Side-chain replacements in a nanobody modelled against a DUF3768 protein

The target was a DUF3768 domain-containing protein from Alphaproteobacteria. Its site comprised strands, neighbouring loops and a short stretch of helix, with hydrophobic and charged side chains lying close together.

Target sequence: MTAVLDADRVRALNDILRHTLSGGTLVLTAGVITLGRERQQVILDAVAAFDRFDSDNDPHDFGAVEVAGKRVLWKIDYHDHSGRYASPDLADTSVTRRVLTVMLAEEY

Starting nanobody sequence: QLQLVESGGGLVQAGGSMRLSCAASRNVVGLWVGWHRQAPGKQRELVAKIHYGLTSYADSVKGRFTISRDNTKNTVYLQMNSLKVEDTAVYYCAADDRFLEKDYWGQGTQVTVSS

Predicted complex (target, then binder):
Amino acid sequence: MTAVLDADRVRALNDILRHTLSGGTLVLTAGVITLGRERQQVILDAVAAFDRFDSDNDPHDFGAVEVAGKRVLWKIDYHDHSGRYASPDLADTSVTRRVLTVMLAEEY
Amino acid sequence: QLQLVESGGGLVQAGGSMRLSCAASRNVVGLWVGWHRQAPGKQRELVAKIHYGLTSYADSVKGRFTISRDNTKNTVYLQMNSLKVEDTAVYYCAADDRFLEKDYWGQGTQVTVSS
């Protein structure tokens, strides 16, 4: 098994979460929540549509969009089941809690 | 602020092994952390990088070098095996924070491989 194969599976899991909100937890930061539900949905749609990744080895776990009058950042973090430590194997959903966080750039 | 401090460099015979350490002042698991090297008269080149458990290597070091991390110590390692004279360089640890569009660099550690 090679690093390329692991990256492909990690990317696939990240894309599923980003596109469908399945396979992980969505977190909206206070700034995004304050914009209201309509703008939140516009933001989530823009994050799902994001396609400006840098390379074939990109795991698709961060990006930035200009949407709803704001610069919005999104990222995926990978925790173990306790939430206290990083996942020991990003490609193994049985040991990974995937968290998609969407935030305003000014909050980061 | 993120500070990176390299250690472990020195003189080694060709065919030998050496492990470099990069101690970070805080948790860097979510950043891309990597090792770069610059030989005299050459441009700095990426050697290896790690993001969580995902790794990538320059073709010239594949199979000989291994990047790894110990998150309990905020430390990233470069294990260098089967060293060659052409691996002689200053090795720099770097972390890339793509959200802040900032790179952080250590001071570098000299690795010299003698024939």

No binding measurements entered this work, and every structure and outcome was computed. Residues are numbered sequentially along each chain, not by an antibody scheme. In each round a script made one replacement in the best design so far, and only predicted improvements were carried forward.

Round 1 made F99→M in CDR3, where the phenylalanine lay against target F62, L73, K75 and Y108. The prediction was that the variant, if tested, should come out ahead of the starting design, and it was kept. Methionine retained those neighbours and also reached target M103, suggesting that a flexible chain fitted this largely hydrophobic pocket better than a rigid ring.

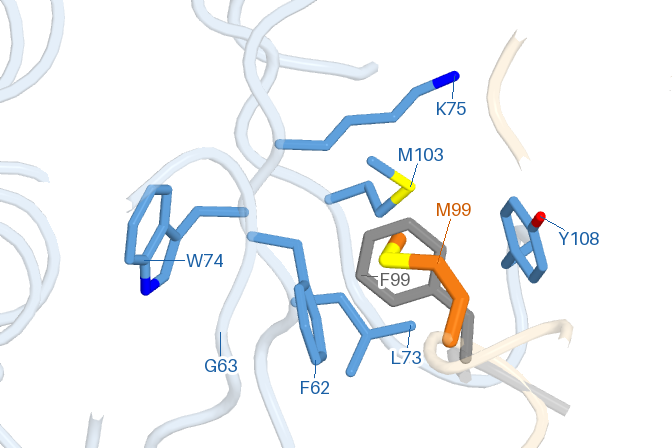
F99→M, with the old side chain in gray, the new in orange, and target residues including F62, L73, K75, M103 and Y108 in blue. The close-ups each come from a single predicted structure, whose polar contacts are dashed; a bond that most other predictions lack is treated as absent in the text.

Round 2 made K49→Y in CDR2, at a lysine with no persistent target contact. Predicted binding was essentially unaffected, and lysine stayed. The tyrosine only grazed target N57, while binder R98 lost a salt bridge to target D54, with little apparent net effect.

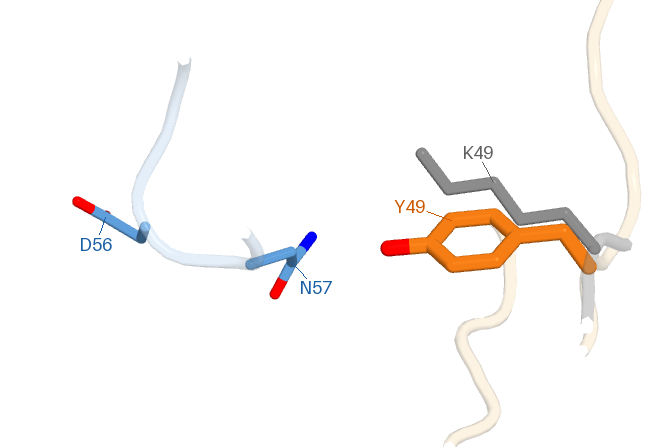
K49→Y beside target D56 and N57.

Round 3 made D103→T in CDR3, where the aspartate had no regular partner on the target. The variant was predicted to leave the nanobody better able to bind, and it became the best design so far. Threonine had no regular partner either, so the contacts did not explain the gain.

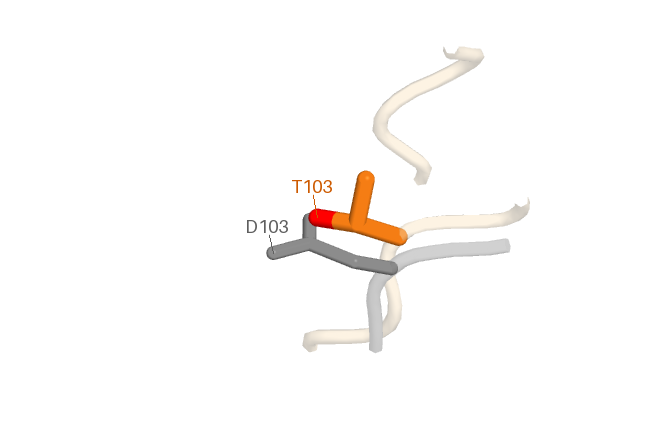
D103→T, with no target residue near enough to be drawn.

Round 4 made Y52→L in CDR2. The tyrosine hydrogen-bonded to target D77 and rested against Y78, A86 and L90. Against the best design so far, the variant lost heavily on predicted affinity. It could not be placed reliably on the target, possibly because leucine supplied neither the broad ring nor the hydroxyl.

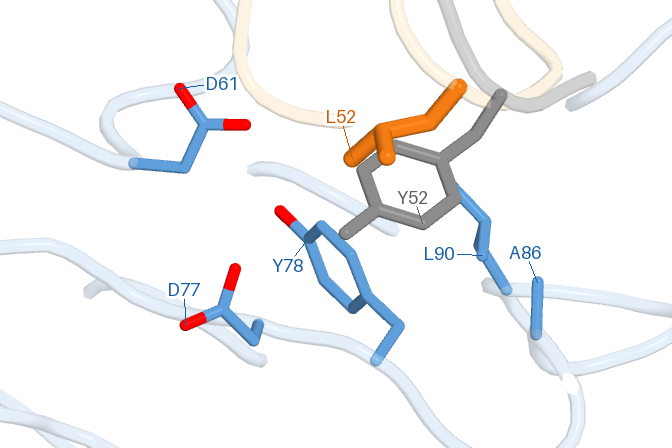
Y52→L among target D77, Y78, A86 and L90.

Round 5 made Y52→Q, exchanging the same tyrosine, with its bond to target D77, for a polar amide. The modelled complex seemed far more loosely bound, and its arrangement was uncertain. Glutamine can form hydrogen bonds, so that ability alone appeared insufficient without the shape and reach of tyrosine.

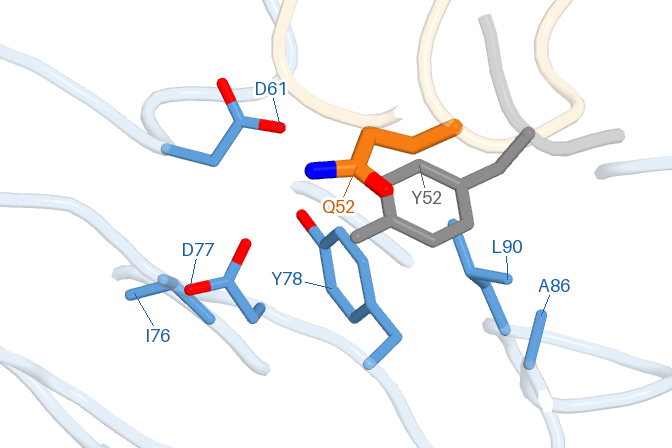
Y52→Q with target D61, D77, Y78, A86 and L90.

Round 6 made R98→V in CDR3, where the arginine leaned on target F62. If tested, this variant would be expected to fall far behind the best design so far. Valine still touched F62, so the loss may have reflected the removal of a long, positive side chain near the acidic target residues D54 and D58.

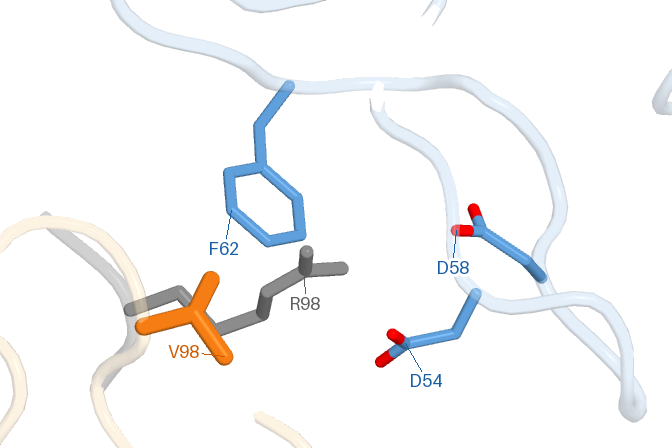
R98→V near target D54, D58 and F62.

Round 7 made R98→F, putting a ring where arginine met target F62. The computed result was poorer binding, and arginine remained. Phenylalanine preserved the F62 contact, and binder H51 gained packing against target D61. Its larger surface may explain why it cost less than valine, although neither supplied the charge.

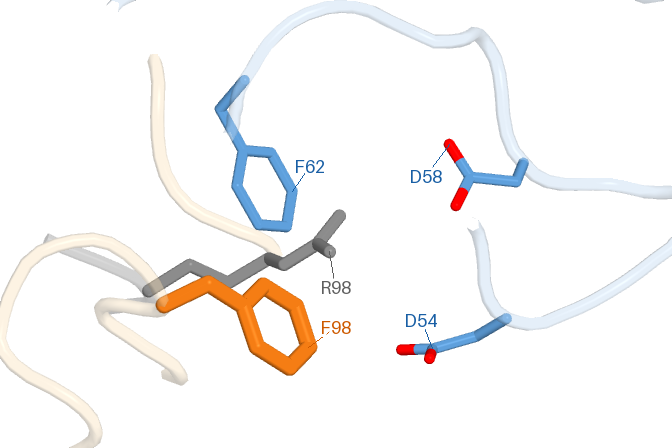
R98→F near target D54, D58 and F62.

Round 8 made Y52→P, at the tyrosine that engaged target D77, Y78, A86 and L90. The variant was predicted to leave the nanobody much less able to bind. No dependable binding geometry emerged. Proline removed the aromatic ring and hydroxyl, and may also have distorted the CDR2 backbone.

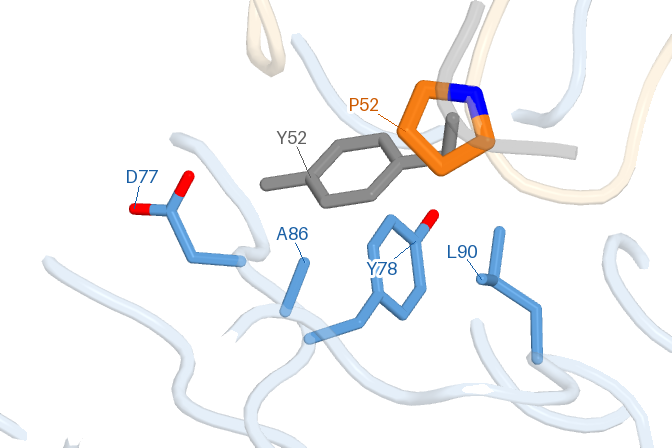
Y52→P, laid onto the earlier design's pose, with target D77, Y78, A86 and L90.

Round 9 made L54→V in CDR2, where the leucine sat among target A7, V10, P59 and L90. On computed affinity, the variant lost to the best design so far by a wide margin. Its position on the target was unresolved. Valine is also hydrophobic, but it is shorter and branches nearer the backbone, so it probably could not span this patch.

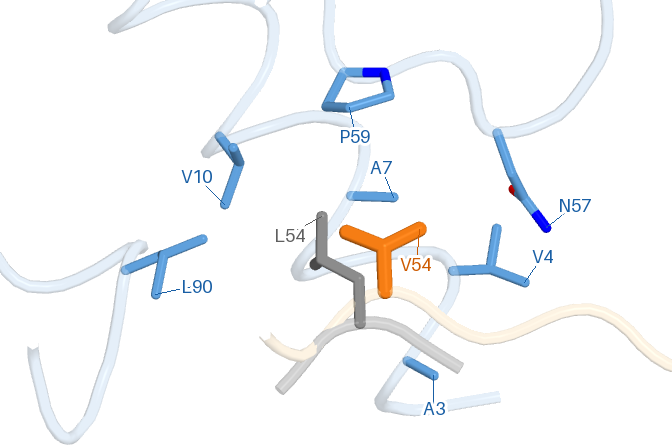
L54→V facing target A7, V10, P59 and L90.

Round 10 made G53→T in CDR2, at a glycine that only brushed target L90. With this replacement the modelled complex seemed more tightly bound, and it was carried forward. Threonine settled against L90, and binder R98 gained a salt bridge to target D61. Added packing and a less flexible loop could both have contributed.

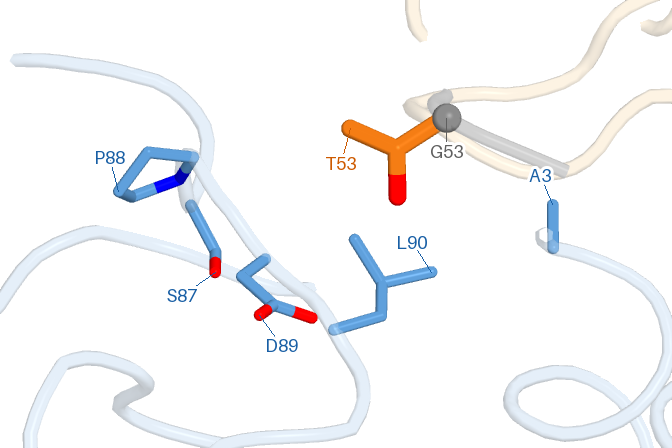
G53→T alongside target S87, P88, D89 and L90.

Round 11 made L54→Q, at a leucine that now contacted target V10, P59 and L90. In a test, the variant would be expected to trail far behind the best design so far. Glutamine retained only L90, and binder V29 lost contact with target A86, although binder D97 gained a hydrogen bond to target Y108. An amide seemed poorly suited to this nonpolar surface.

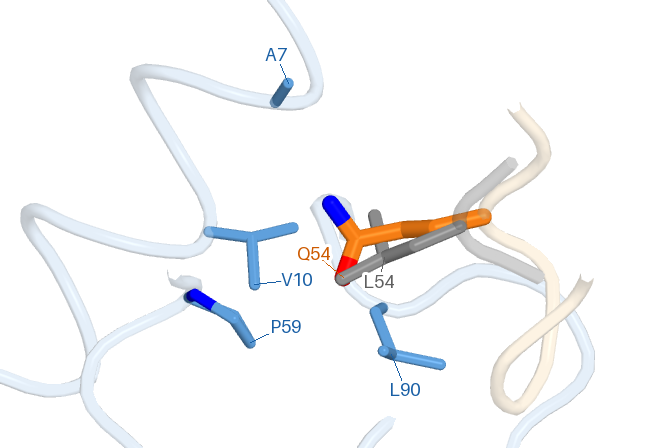
L54→Q with target A7, V10, P59 and L90.

Round 12 made M99→L, where methionine touched target F62, L73, K75, M103 and Y108. The prediction came down to poorer binding, so methionine stayed. Leucine kept all these neighbours except M103, and the salt bridges from binder R98 to target D61 and binder E101 to target R71 disappeared. New hydrogen bonds from binder T53 to the target L90 backbone and binder D97 to target Y108 apparently did not compensate. As with phenylalanine, failing to reach M103 may have mattered.

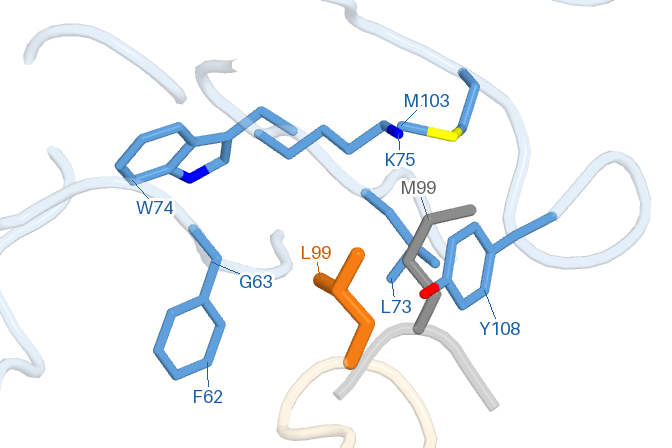
M99→L among target F62, L73, K75, M103 and Y108.

Round 13 made L100→Q in CDR3, at a leucine in marginal contact with target Y108. The variant was predicted to leave the nanobody about as able to bind, and it was not adopted. Glutamine made no lasting contact, suggesting that the leucine had contributed little.

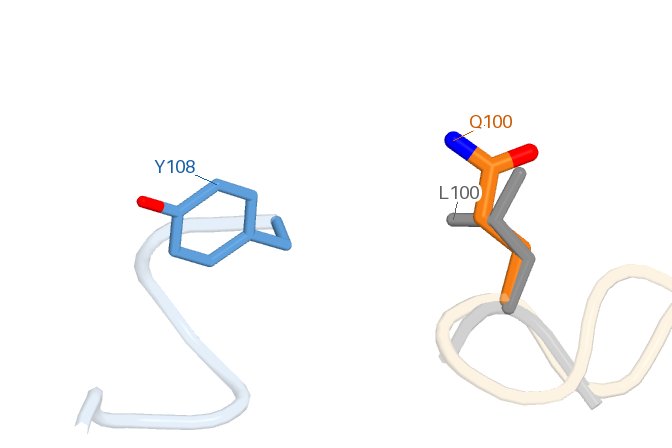
L100→Q beside target Y108.

Round 14 made T55→N in CDR2, where threonine did not consistently touch the target. The variant roughly tied with the best design so far on predicted affinity, and threonine stayed. Asparagine likewise found no partner, and a new hydrogen bond from binder T53 to the target L90 backbone brought no evident benefit.

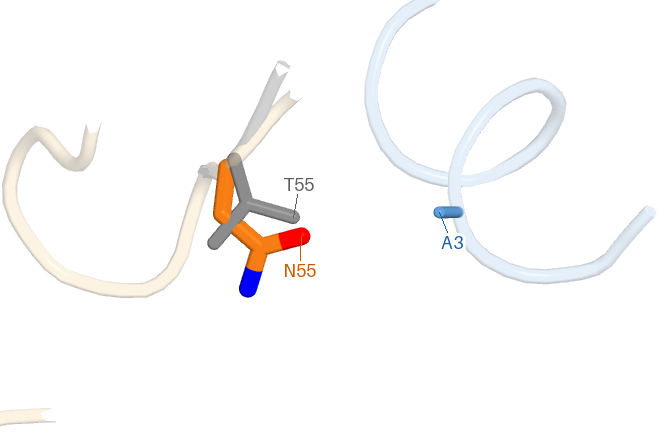
T55→N near target A3.

Round 15 made Y52→H, placing a different ring where tyrosine bonded to target D77 and met Y78, A86 and L90. The modelled complex seemed much more loosely bound. Histidine kept Y78 and L90 but lost D77 and A86, and binder V29 also parted from A86. Aromatic character alone seemed inadequate, probably because the smaller ring lacked the reach of tyrosine.

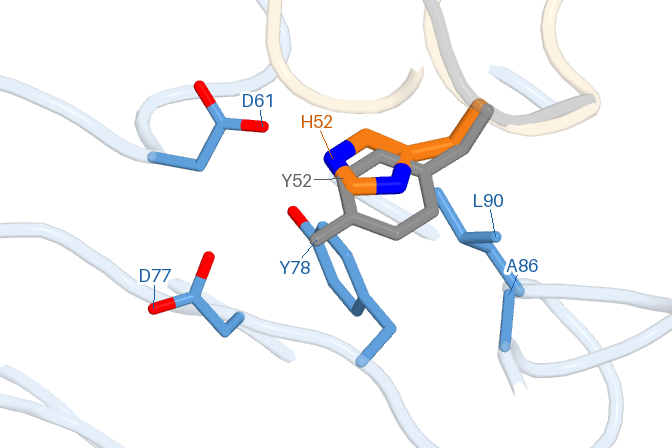
Y52→H among target D77, Y78, A86 and L90.

Round 16 made L54→D, at the leucine lying against target V10, P59 and L90. If tested, the variant would be expected to finish far behind the best design so far. The aspartate held no stable contact and the nanobody shifted, separating binder W32, H51 and T53 from target P59, D61 and L90, respectively. Binder D97 gained packing and a hydrogen bond with target Y108. The cost of burying a charge on a hydrophobic patch probably drove the rearrangement.

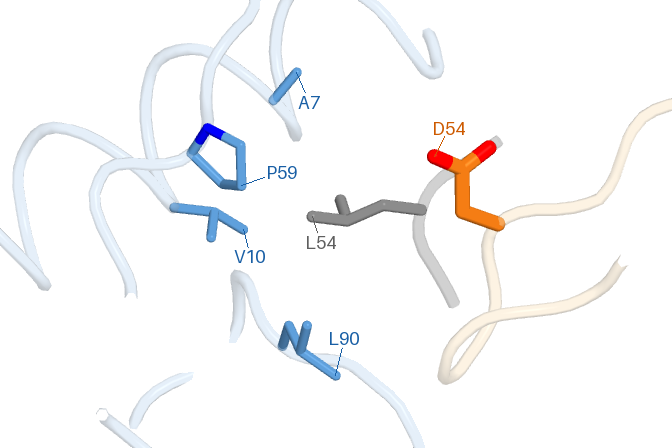
L54→D with target A7, V10, P59 and L90.

Round 17 made S56→Y in CDR2, where serine hydrogen-bonded to target N57. On balance, predicted binding was about the same, and serine was retained. Tyrosine rested against N57 instead, and binder T53 gained a hydrogen bond to the target L90 backbone, in what appeared to be an even exchange.

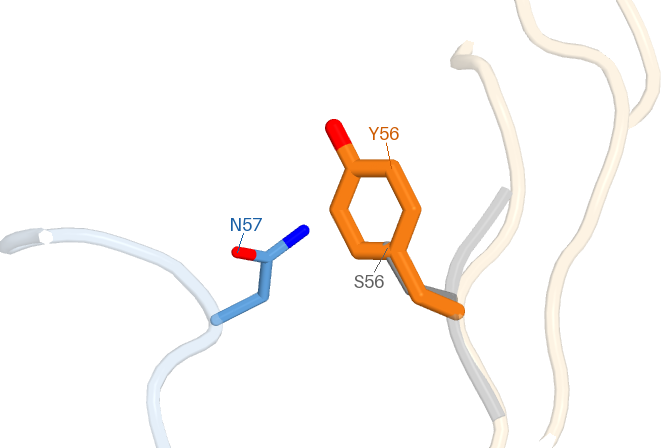
S56→Y beside target N57.

The best design overall combined G53→T, F99→M and D103→T. It ranked far above the starting design in predicted binding, and its interface was modelled with confidence.

Final nanobody sequence: QLQLVESGGGLVQAGGSMRLSCAASRNVVGLWVGWHRQAPGKQRELVAKIHYTLTSYADSVKGRFTISRDNTKNTVYLQMNSLKVEDTAVYYCAADDRMLEKTYWGQGTQVTVSS

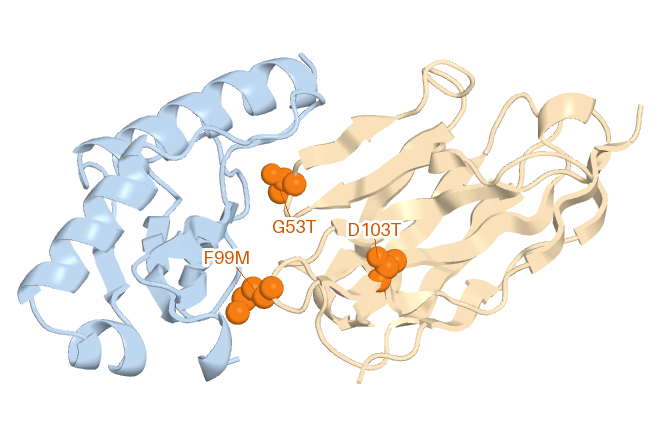
The whole final complex, with the target in pale blue, the binder in pale orange, and side chains differing from the start as orange spheres.

Taken together, the predictions favored an interface carried by CDR2 and CDR3. In CDR2 they favored tyrosine at 52, to bond with target D77 while covering Y78, A86 and L90; leucine at 54, for the hydrophobic patch of target V10, P59 and L90; and threonine over glycine at 53. In CDR3 they favored arginine at 98, beside target F62 and D61, and flexible methionine at 99, reaching target M103. Threonine was preferred to aspartate at binder position 103 for reasons the contacts did not reveal. Binder V29, W32, H51 and E101 also touched the target but were never varied, while positions 49, 55, 56 and 100 each tolerated the one replacement tried. The predictions argued against smaller side chains at 52, shorter, polar or acidic ones at 54, hydrophobic substitutes at 98, and leucine or phenylalanine at 99.